The target is a bacterial tRNA-specific adenosine deaminase.

Target sequence: MGINTVAWMTLAIEQAKQAQQIGEIPVGAILIQNNQLIGGAHNQTILNNDPTAHAEIQLLRIAGKKLNNYRLSGTTLYVTLEPCTMCLGAIVHARISCIVFGAYDKKSGACGSCIDLLNNRCFNHLISIKSGILADQCKNLLQDFFKNKRKNT

Starting minibinder sequence: MTADELLEHIEALTDDQLLEAMREVKRKFEERQIEGDMVYQFFAAVDRFENGEISAQTAVARLHAQAMNLGDPSVRNQIASLAAENQ

Predicted starting complex, target first:
Amino acid sequence: MGINTVAWMTLAIEQAKQAQQIGEIPVGAILIQNNQLIGGAHNQTILNNDPTAHAEIQLLRIAGKKLNNYRLSGTTLYVTLEPCTMCLGAIVHARISCIVFGAYDKKSGACGSCIDLLNNRCFNHLISIKSGILADQCKNLLQDFFKNKRKNT
Amino acid sequence: MTADELLEHIEALTDDQLLEAMREVKRKFEERQIEGDMVYQFFAAVDRFENGEISAQTAVARLHAQAMNLGDPSVRNQIASLAAENQ
């Protein structure tokens, strides 16, 4: 993983900012294959009334259509927040090779914070993890969103 | 040229050079009629950077991604040449 990880995470953060602008939880994700940007997405659970519409799920749907393949082998997923159990399961099904995440999620993170599902015999392929990339920026977006939501209630 | 080497060149650009490079990549996408949500976002970023609405860090990340996707050696060589002028 070269110096590109900061540049790629910056783009995931831009997806998160788009979510913030429309009142969604500011989590963003992008998918990279062979140093090319395949696509990006952000959280849409509120807008879509869909509890599964996390940034990762939205991205996997976009990428699967774009690449005409539900198996996304050889790709790296950048996401601004540690994936939860639902999203990690989807990422495993998509055969994603590497996850890079920003902020840790102590409440729901499945990549080491709340639980560590990656260190589990049930998964048949290796997923590489890199964590903490631009973590403060990622965390600040979430903190700002929830701070503003409290003020508006 | 590797993705890391390209990024190093882009990071070495002045703001004026960065905008120049972004405009050239946009022109190539327009010339080739390449479309997409990420391409549209890049076009908006060119204008926003020119107007001071996004940071140089964001502009660098946007240019890097689209220059890699474009895959045009002449654009990559132009960026490297601009970076070399600052050495």

All structures and effects on binding described here were predicted by computation, and none was measured.

## Step 1: H9A

The first change, H9A, removed a histidine in binder helix 1 that had no consistent contact with the target. It was computed to be favorable, and the variant became the parent sequence. A9 did not engage the target either, so the contacts do not explain the gain.

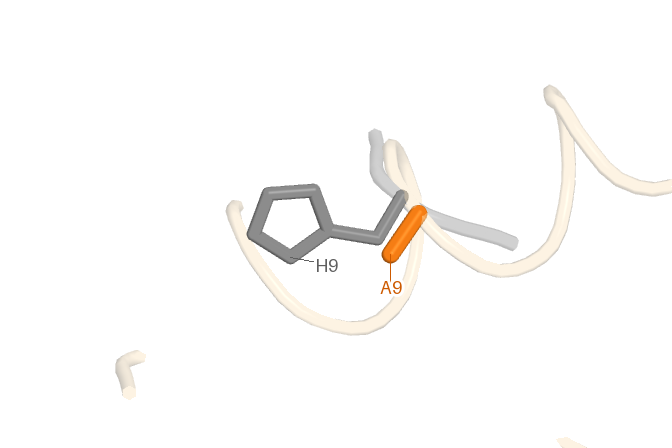
H9A, with the old side chain in gray and the new one in orange; target residues are blue in the close-ups, but none is near enough to appear here. Throughout, dashed lines are the polar contacts of just the one model drawn; the text counts only contacts that most of the models share.

## Step 2: A61L

A61, in binder helix 4, nestled against target A7, T10 and L11. Enlarging it with A61L gave a far poorer predicted binder, and alanine stayed. The variant could not be placed on the target with confidence, so there were no reliable new contacts to read. Most likely, the space among those three residues fits a methyl group and has no room for a branched leucine.

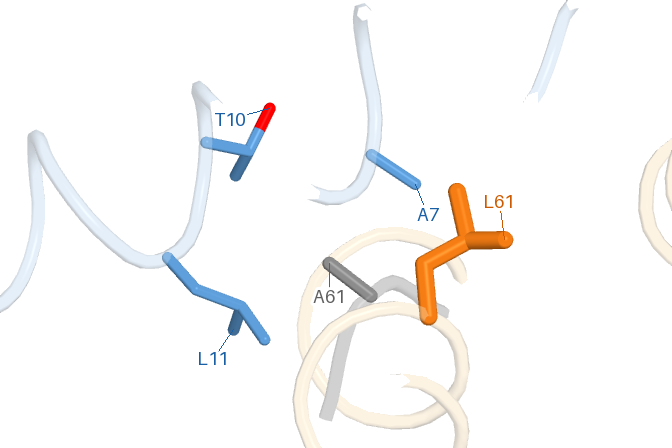
A61L laid onto the earlier design's pose, beside target A7, T10 and L11.

## Step 3: H64M

H64M replaced a helix 4 histidine that lay against target N4 and W8 and hydrogen-bonded to N4. The change was predicted to weaken binding and was dropped. M64 still touched W8 but no longer engaged N4. A flexible chain may be less able than a flat ring to cover both residues at once.

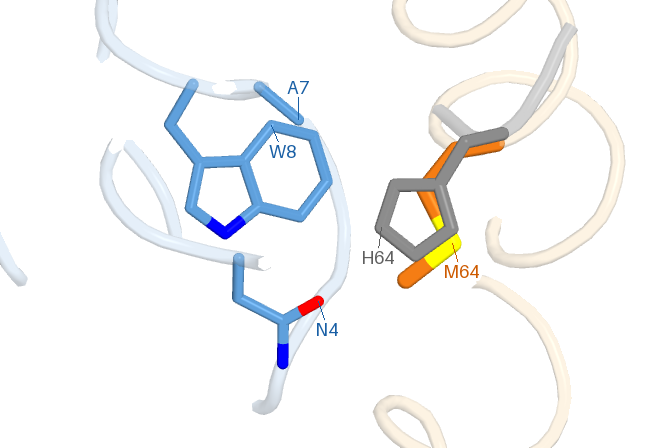
H64M, with target N4, A7 and W8.

## Step 4: H64F

H64F exchanged the same histidine, with its contacts to target N4 and W8, for a nonpolar ring. This was predicted to strengthen binding, and it joined H9A in the parent sequence.

F64 touched both N4 and W8, although target N4 lost its hydrogen bonds to this position and to binder D4. Methionine and phenylalanine both gave up the histidine's hydrogen bond, yet they had opposite outcomes. That suggests the shape of the side chain mattered more than the bond, with an aromatic ring offering a broad surface to the tryptophan and the asparagine together.

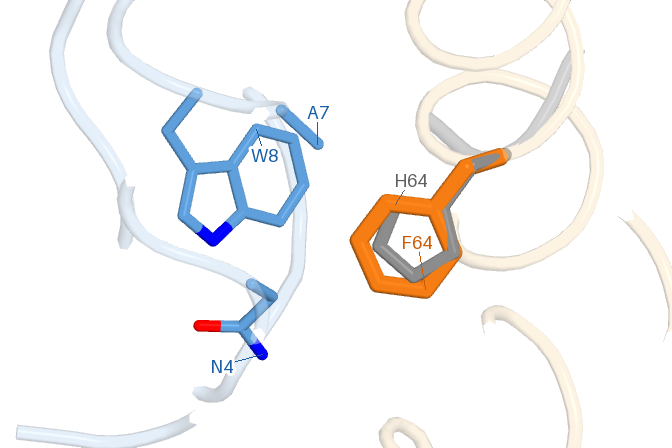
H64F, with target N4, A7 and W8.

## Step 5: N77D

N77D put a negative charge in binder helix 5, where the asparagine made no lasting contact with the target. It was predicted to be harmless but brought no gain, so it was not kept. D77 also stayed clear of the target, which probably explains why the charge mattered little.

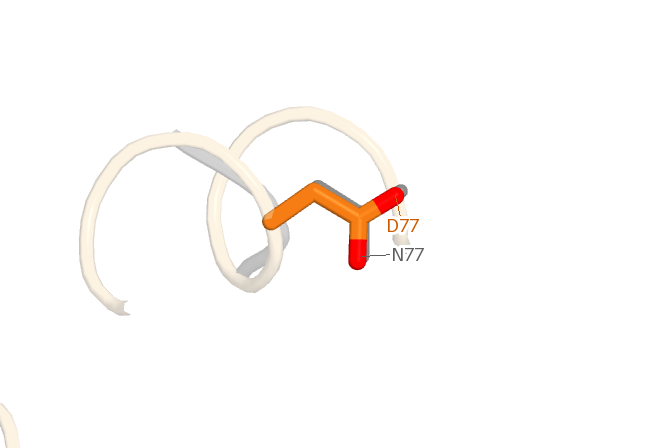
N77D, with no target residue close enough to be drawn.

## Step 6: E8M

Binder E8, in helix 1, rested against target I3, and E8M made this side chain hydrophobic. Predicted binding was about the same, and the parent sequence retained glutamate. M8 touched the same isoleucine. The carbon stem of glutamate may already have supplied what this contact could use.

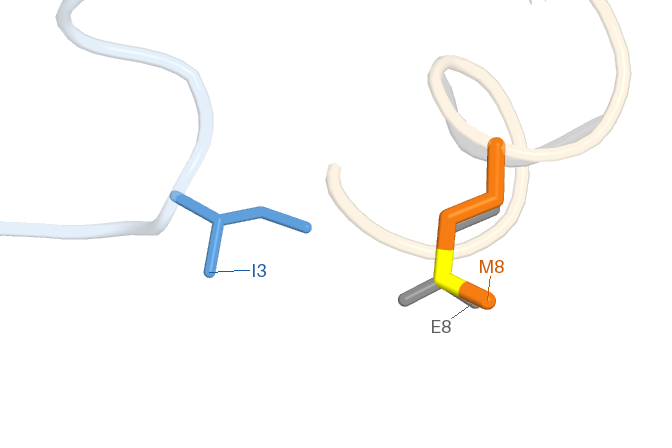
E8M next to target I3.

## Step 7: T58F

T58F placed an aromatic ring in helix 4, where the threonine touched target E14 and hydrogen-bonded to it. The change was computed to be strongly unfavorable and was discarded.

F58 lay against target T10, I13 and K17 instead of E14. Elsewhere, binder R62 gained a salt bridge with E14, while binder A3 lost touch with target N35. The bulky ring may have shifted how the binder sat, at a cost that the new contacts did not repay.

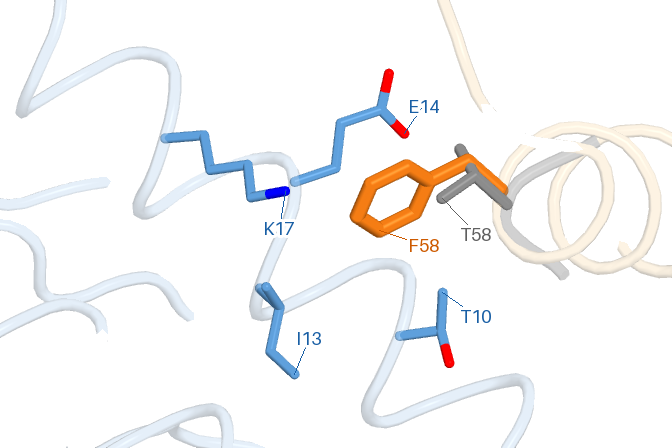
T58F among target T10, I13, E14 and K17.

## Step 8: D4S

D4S shortened a helix 1 residue and removed its charge. In the parent sequence, this aspartate touched target I3. The change was computed to be neutral and was not carried forward. S4 maintained the I3 contact, and since the hydrogen bond to target N4 had already gone in step 4, the carboxylate probably had little left to contribute.

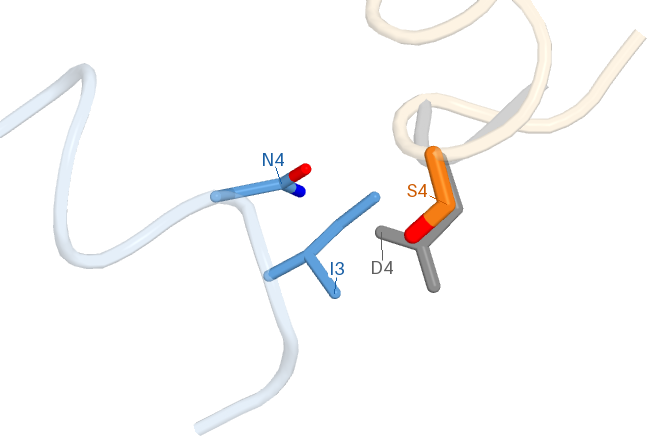
D4S, with target I3 and N4.

## Step 9: R62Y

R62Y swapped a helix 4 arginine, which leaned on target L11, for tyrosine. The result was a better predicted binder, making the parent sequence H9A/R62Y/H64F.

Y62 preserved the L11 contact, and it also lay against target E14 and hydrogen-bonded to it. The glutamate's other partners changed too: binder R48, in helix 3, formed a salt bridge with it, and binder T58 gave up its hydrogen bond. Tyrosine plausibly suits this mixed patch because it has a ring for the leucine and a hydroxyl for the carboxylate, though the new salt bridge may account for part of the gain.

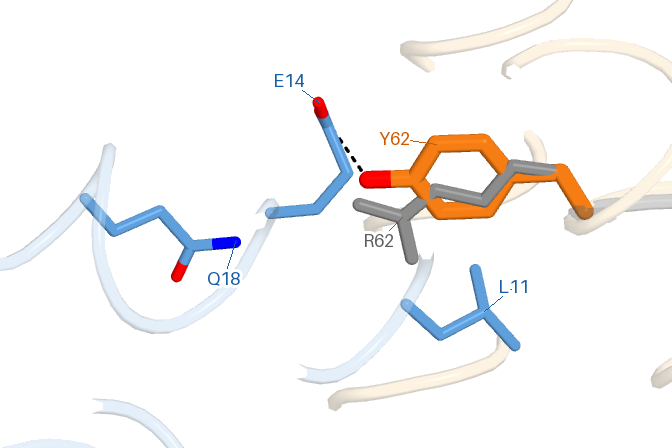
R62Y, with target L11, E14 and Q18.

## Step 10: T58Y

Binder T58 now touched target E14 without a hydrogen bond, and T58Y introduced a tyrosine there. It was predicted to be harmful, so threonine remained.

Y58 contacted target T10 and E14 and hydrogen-bonded to K17, while binder Q57 gained a hydrogen bond to T10. These added contacts do not explain the loss. The penalty was milder than for T58F, though on a different parent sequence, and the two results together suggest that a large ring fits this position poorly.

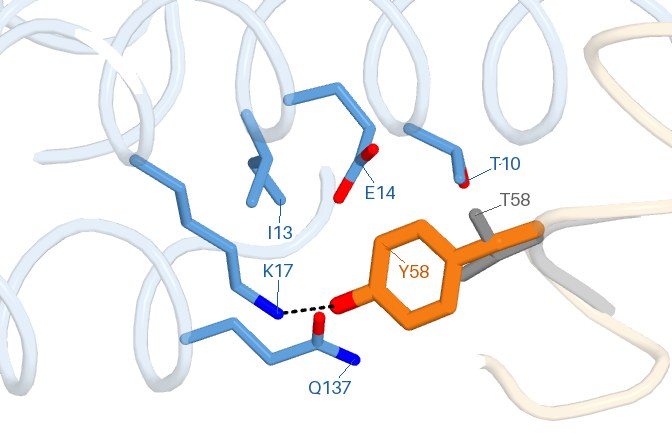
T58Y, with target T10, I13, E14, K17 and Q137.

## Step 11: A65Y

A65Y enlarged a helix 4 alanine that sat against target W8 and L37. This was predicted to weaken binding greatly, and the parent sequence was left as it was. Y65 touched both residues and reached target L11 as well, but binder M38, in helix 3, lost its contact with target Q15. The tyrosine probably acted as a wedge where alanine had let the two surfaces come close.

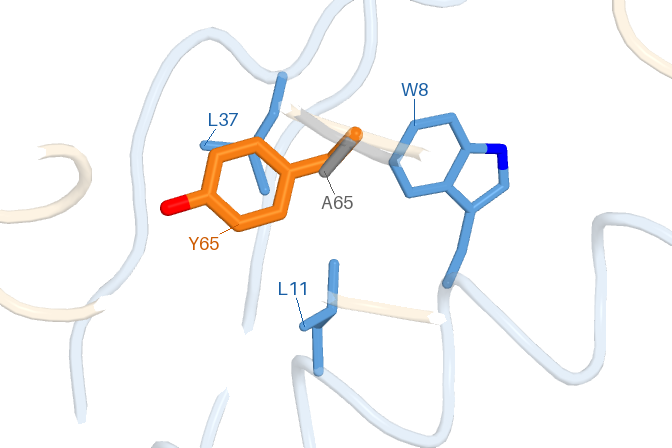
A65Y beside target W8, L11 and L37.

## Step 12: S81E

S81, in binder helix 5, had no regular partner on the target, and S81E made it longer and acidic. Predicted binding hardly moved, and the change was set aside. E81 found no partner either, consistent with this part of helix 5 lying outside the interface.

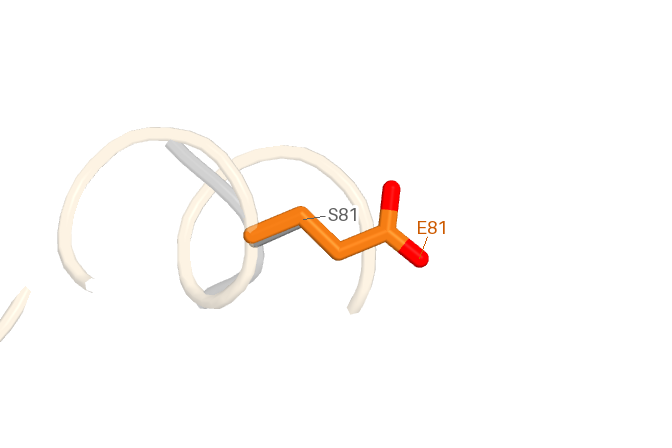
S81E, with no target residue near enough to show.

## Step 13: N69E

Binder N69, in helix 4, touched target Q36 and L37 and hydrogen-bonded to the backbone of L37, which lies in a strand. N69E replaced its amide with a longer, charged side chain. The variant was a much poorer predicted binder and was not kept.

E69 only grazed Q36 and L37. The losses spread across the interface: binder L7 parted from target A7, binder M38 parted from target Q15, and binder Y62 lost its hydrogen bond to target E14. Asparagine can both donate and accept hydrogen bonds, whereas a charged glutamate can only accept them. The short amide may therefore have been an anchor on the strand that held the rest of the binder in register.

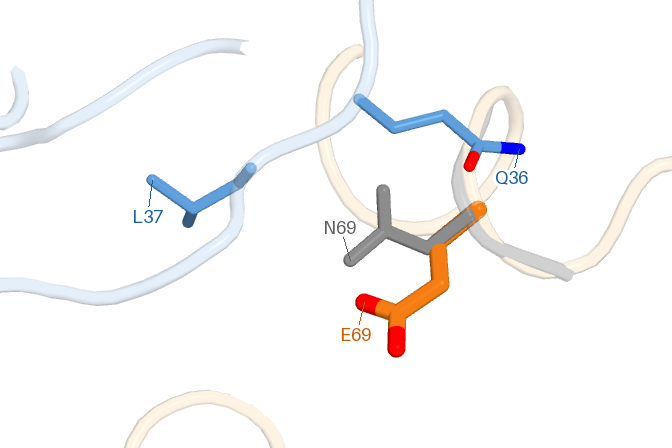
N69E, with target Q36 and L37.

## Step 14: A61L

A61L came up again, now with Y62 and F64 nearby in the binder. The alanine still sat against target A7, T10 and L11. Once more the change was computed to be highly unfavorable and was rejected. No trustworthy bound arrangement emerged, which suggests that the neighboring changes had opened no extra room for leucine.

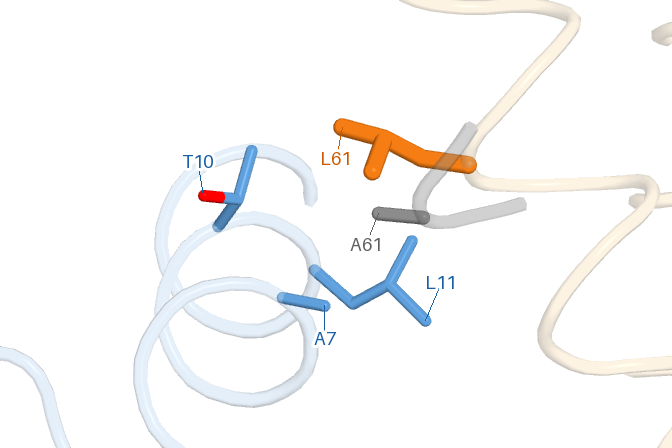
A61L, with target A7, T10 and L11.

## Step 15: E11W

E11W put a large aromatic residue in binder helix 1, replacing a glutamate with no persistent target contact. The variant was an equally good predicted binder, or nearly so, and the parent sequence stood. W11 formed no stable contact either. Its hydrophobic surface presumably added little because it did not settle against the target.

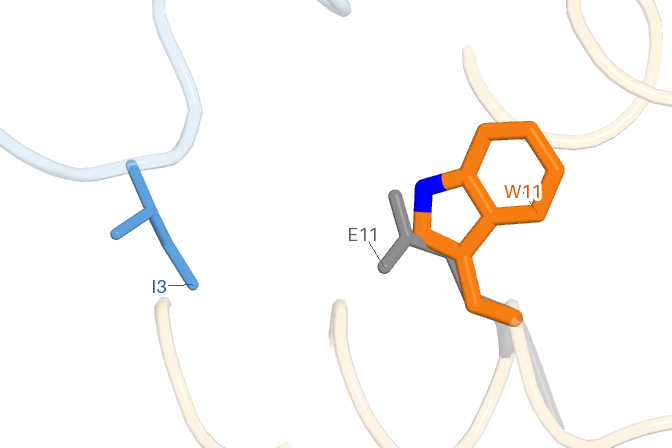
E11W, with target I3.

## Step 16: Y62L

Binder Y62 touched target L11 and E14 and hydrogen-bonded to the latter. Y62L, which removed both ring and hydroxyl, was predicted to be harmful, and tyrosine was retained.

L62 reached only L11. Binder T58 regained its hydrogen bond to E14, but the salt bridge from binder R48 disappeared, as did the contact between binder M38 and target Q15. This resembled the earlier arrangement with arginine, supporting the idea that tyrosine's advantage came from engaging E14 along with L11.

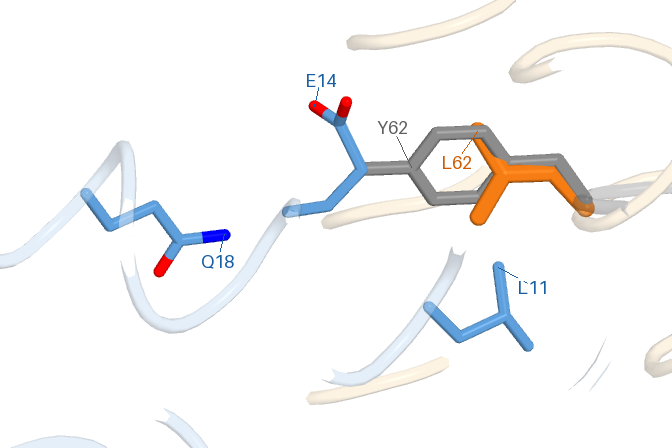
Y62L, with target L11, E14 and Q18.

## Step 17: M68Q

M68Q put a polar side chain of similar length in place of a helix 4 methionine that lay against N35, in a target loop. It was computed to be neither favorable nor unfavorable, and methionine stayed. Q68 held the contact and added a hydrogen bond to the N35 backbone. That bond may have only repaid the cost of taking the polar groups away from water.

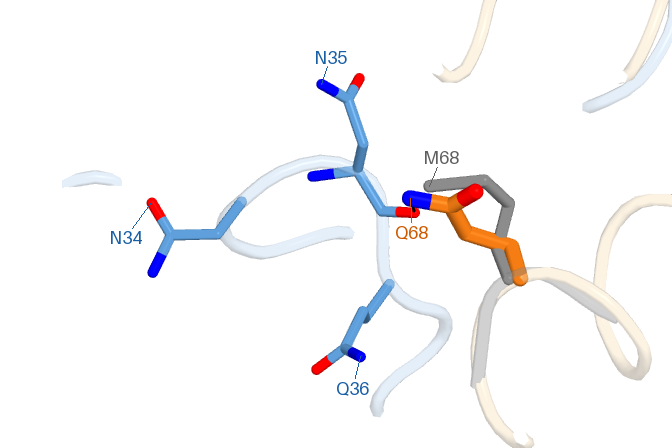
M68Q, with target N34, N35 and Q36.

## The final design and what the target wants

The best design was H9A/R62Y/H64F. It was a far better predicted binder than the starting sequence, and its interface was modelled with confidence.

Final sequence: MTADELLEAIEALTDDQLLEAMREVKRKFEERQIEGDMVYQFFAAVDRFENGEISAQTAVAYLFAQAMNLGDPSVRNQIASLAAENQ

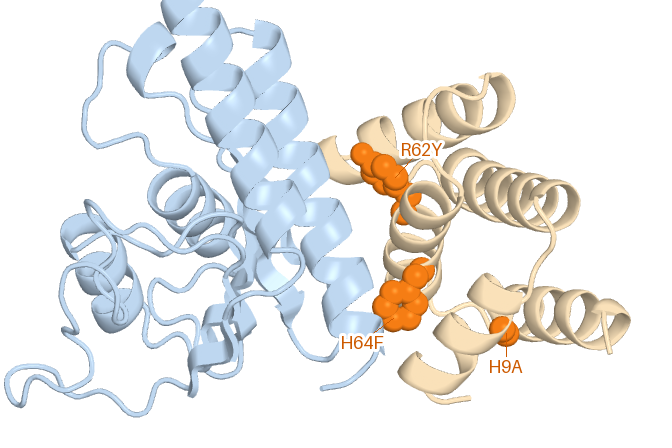
The whole final complex, with the target in pale blue, the binder in pale orange and the side chains of H9A/R62Y/H64F as orange spheres.

The predictions favor an interface carried by binder helix 4, with small residues where it comes closest to the target. Alanine suited position 61, against target A7, T10 and L11, and position 65, against W8 and L37. At 58, threonine was preferred to either aromatic residue tried.

Rings were favored where they spanned neighboring target residues: phenylalanine at 64 across N4 and W8, and tyrosine at 62 across L11 and E14, with a hydroxyl for the glutamate. At 69, the predictions favor asparagine, hydrogen-bonded to the target's L37 backbone.

Other binder residues supported this core, although they were never varied. In helix 1, A3 met target N35, and L7 met I3, N4 and A7. In helix 3, M38 touched target Q15, L37 and G39, Q41 hydrogen-bonded to Q15 and Q18, and R48 paired with E14. The changes tried at binder positions 4, 8, 11, 68, 77 and 81 made little difference, and alanine at 9 was favored for no evident reason.

The predictions argue against bulky side chains at 58, 61 and 65, glutamate at 69, and residues at 62 or 64 that reach only part of their patch. Added contacts alone were a poor guide to predicted binding, so a new side chain should also leave the rest of the interface well seated.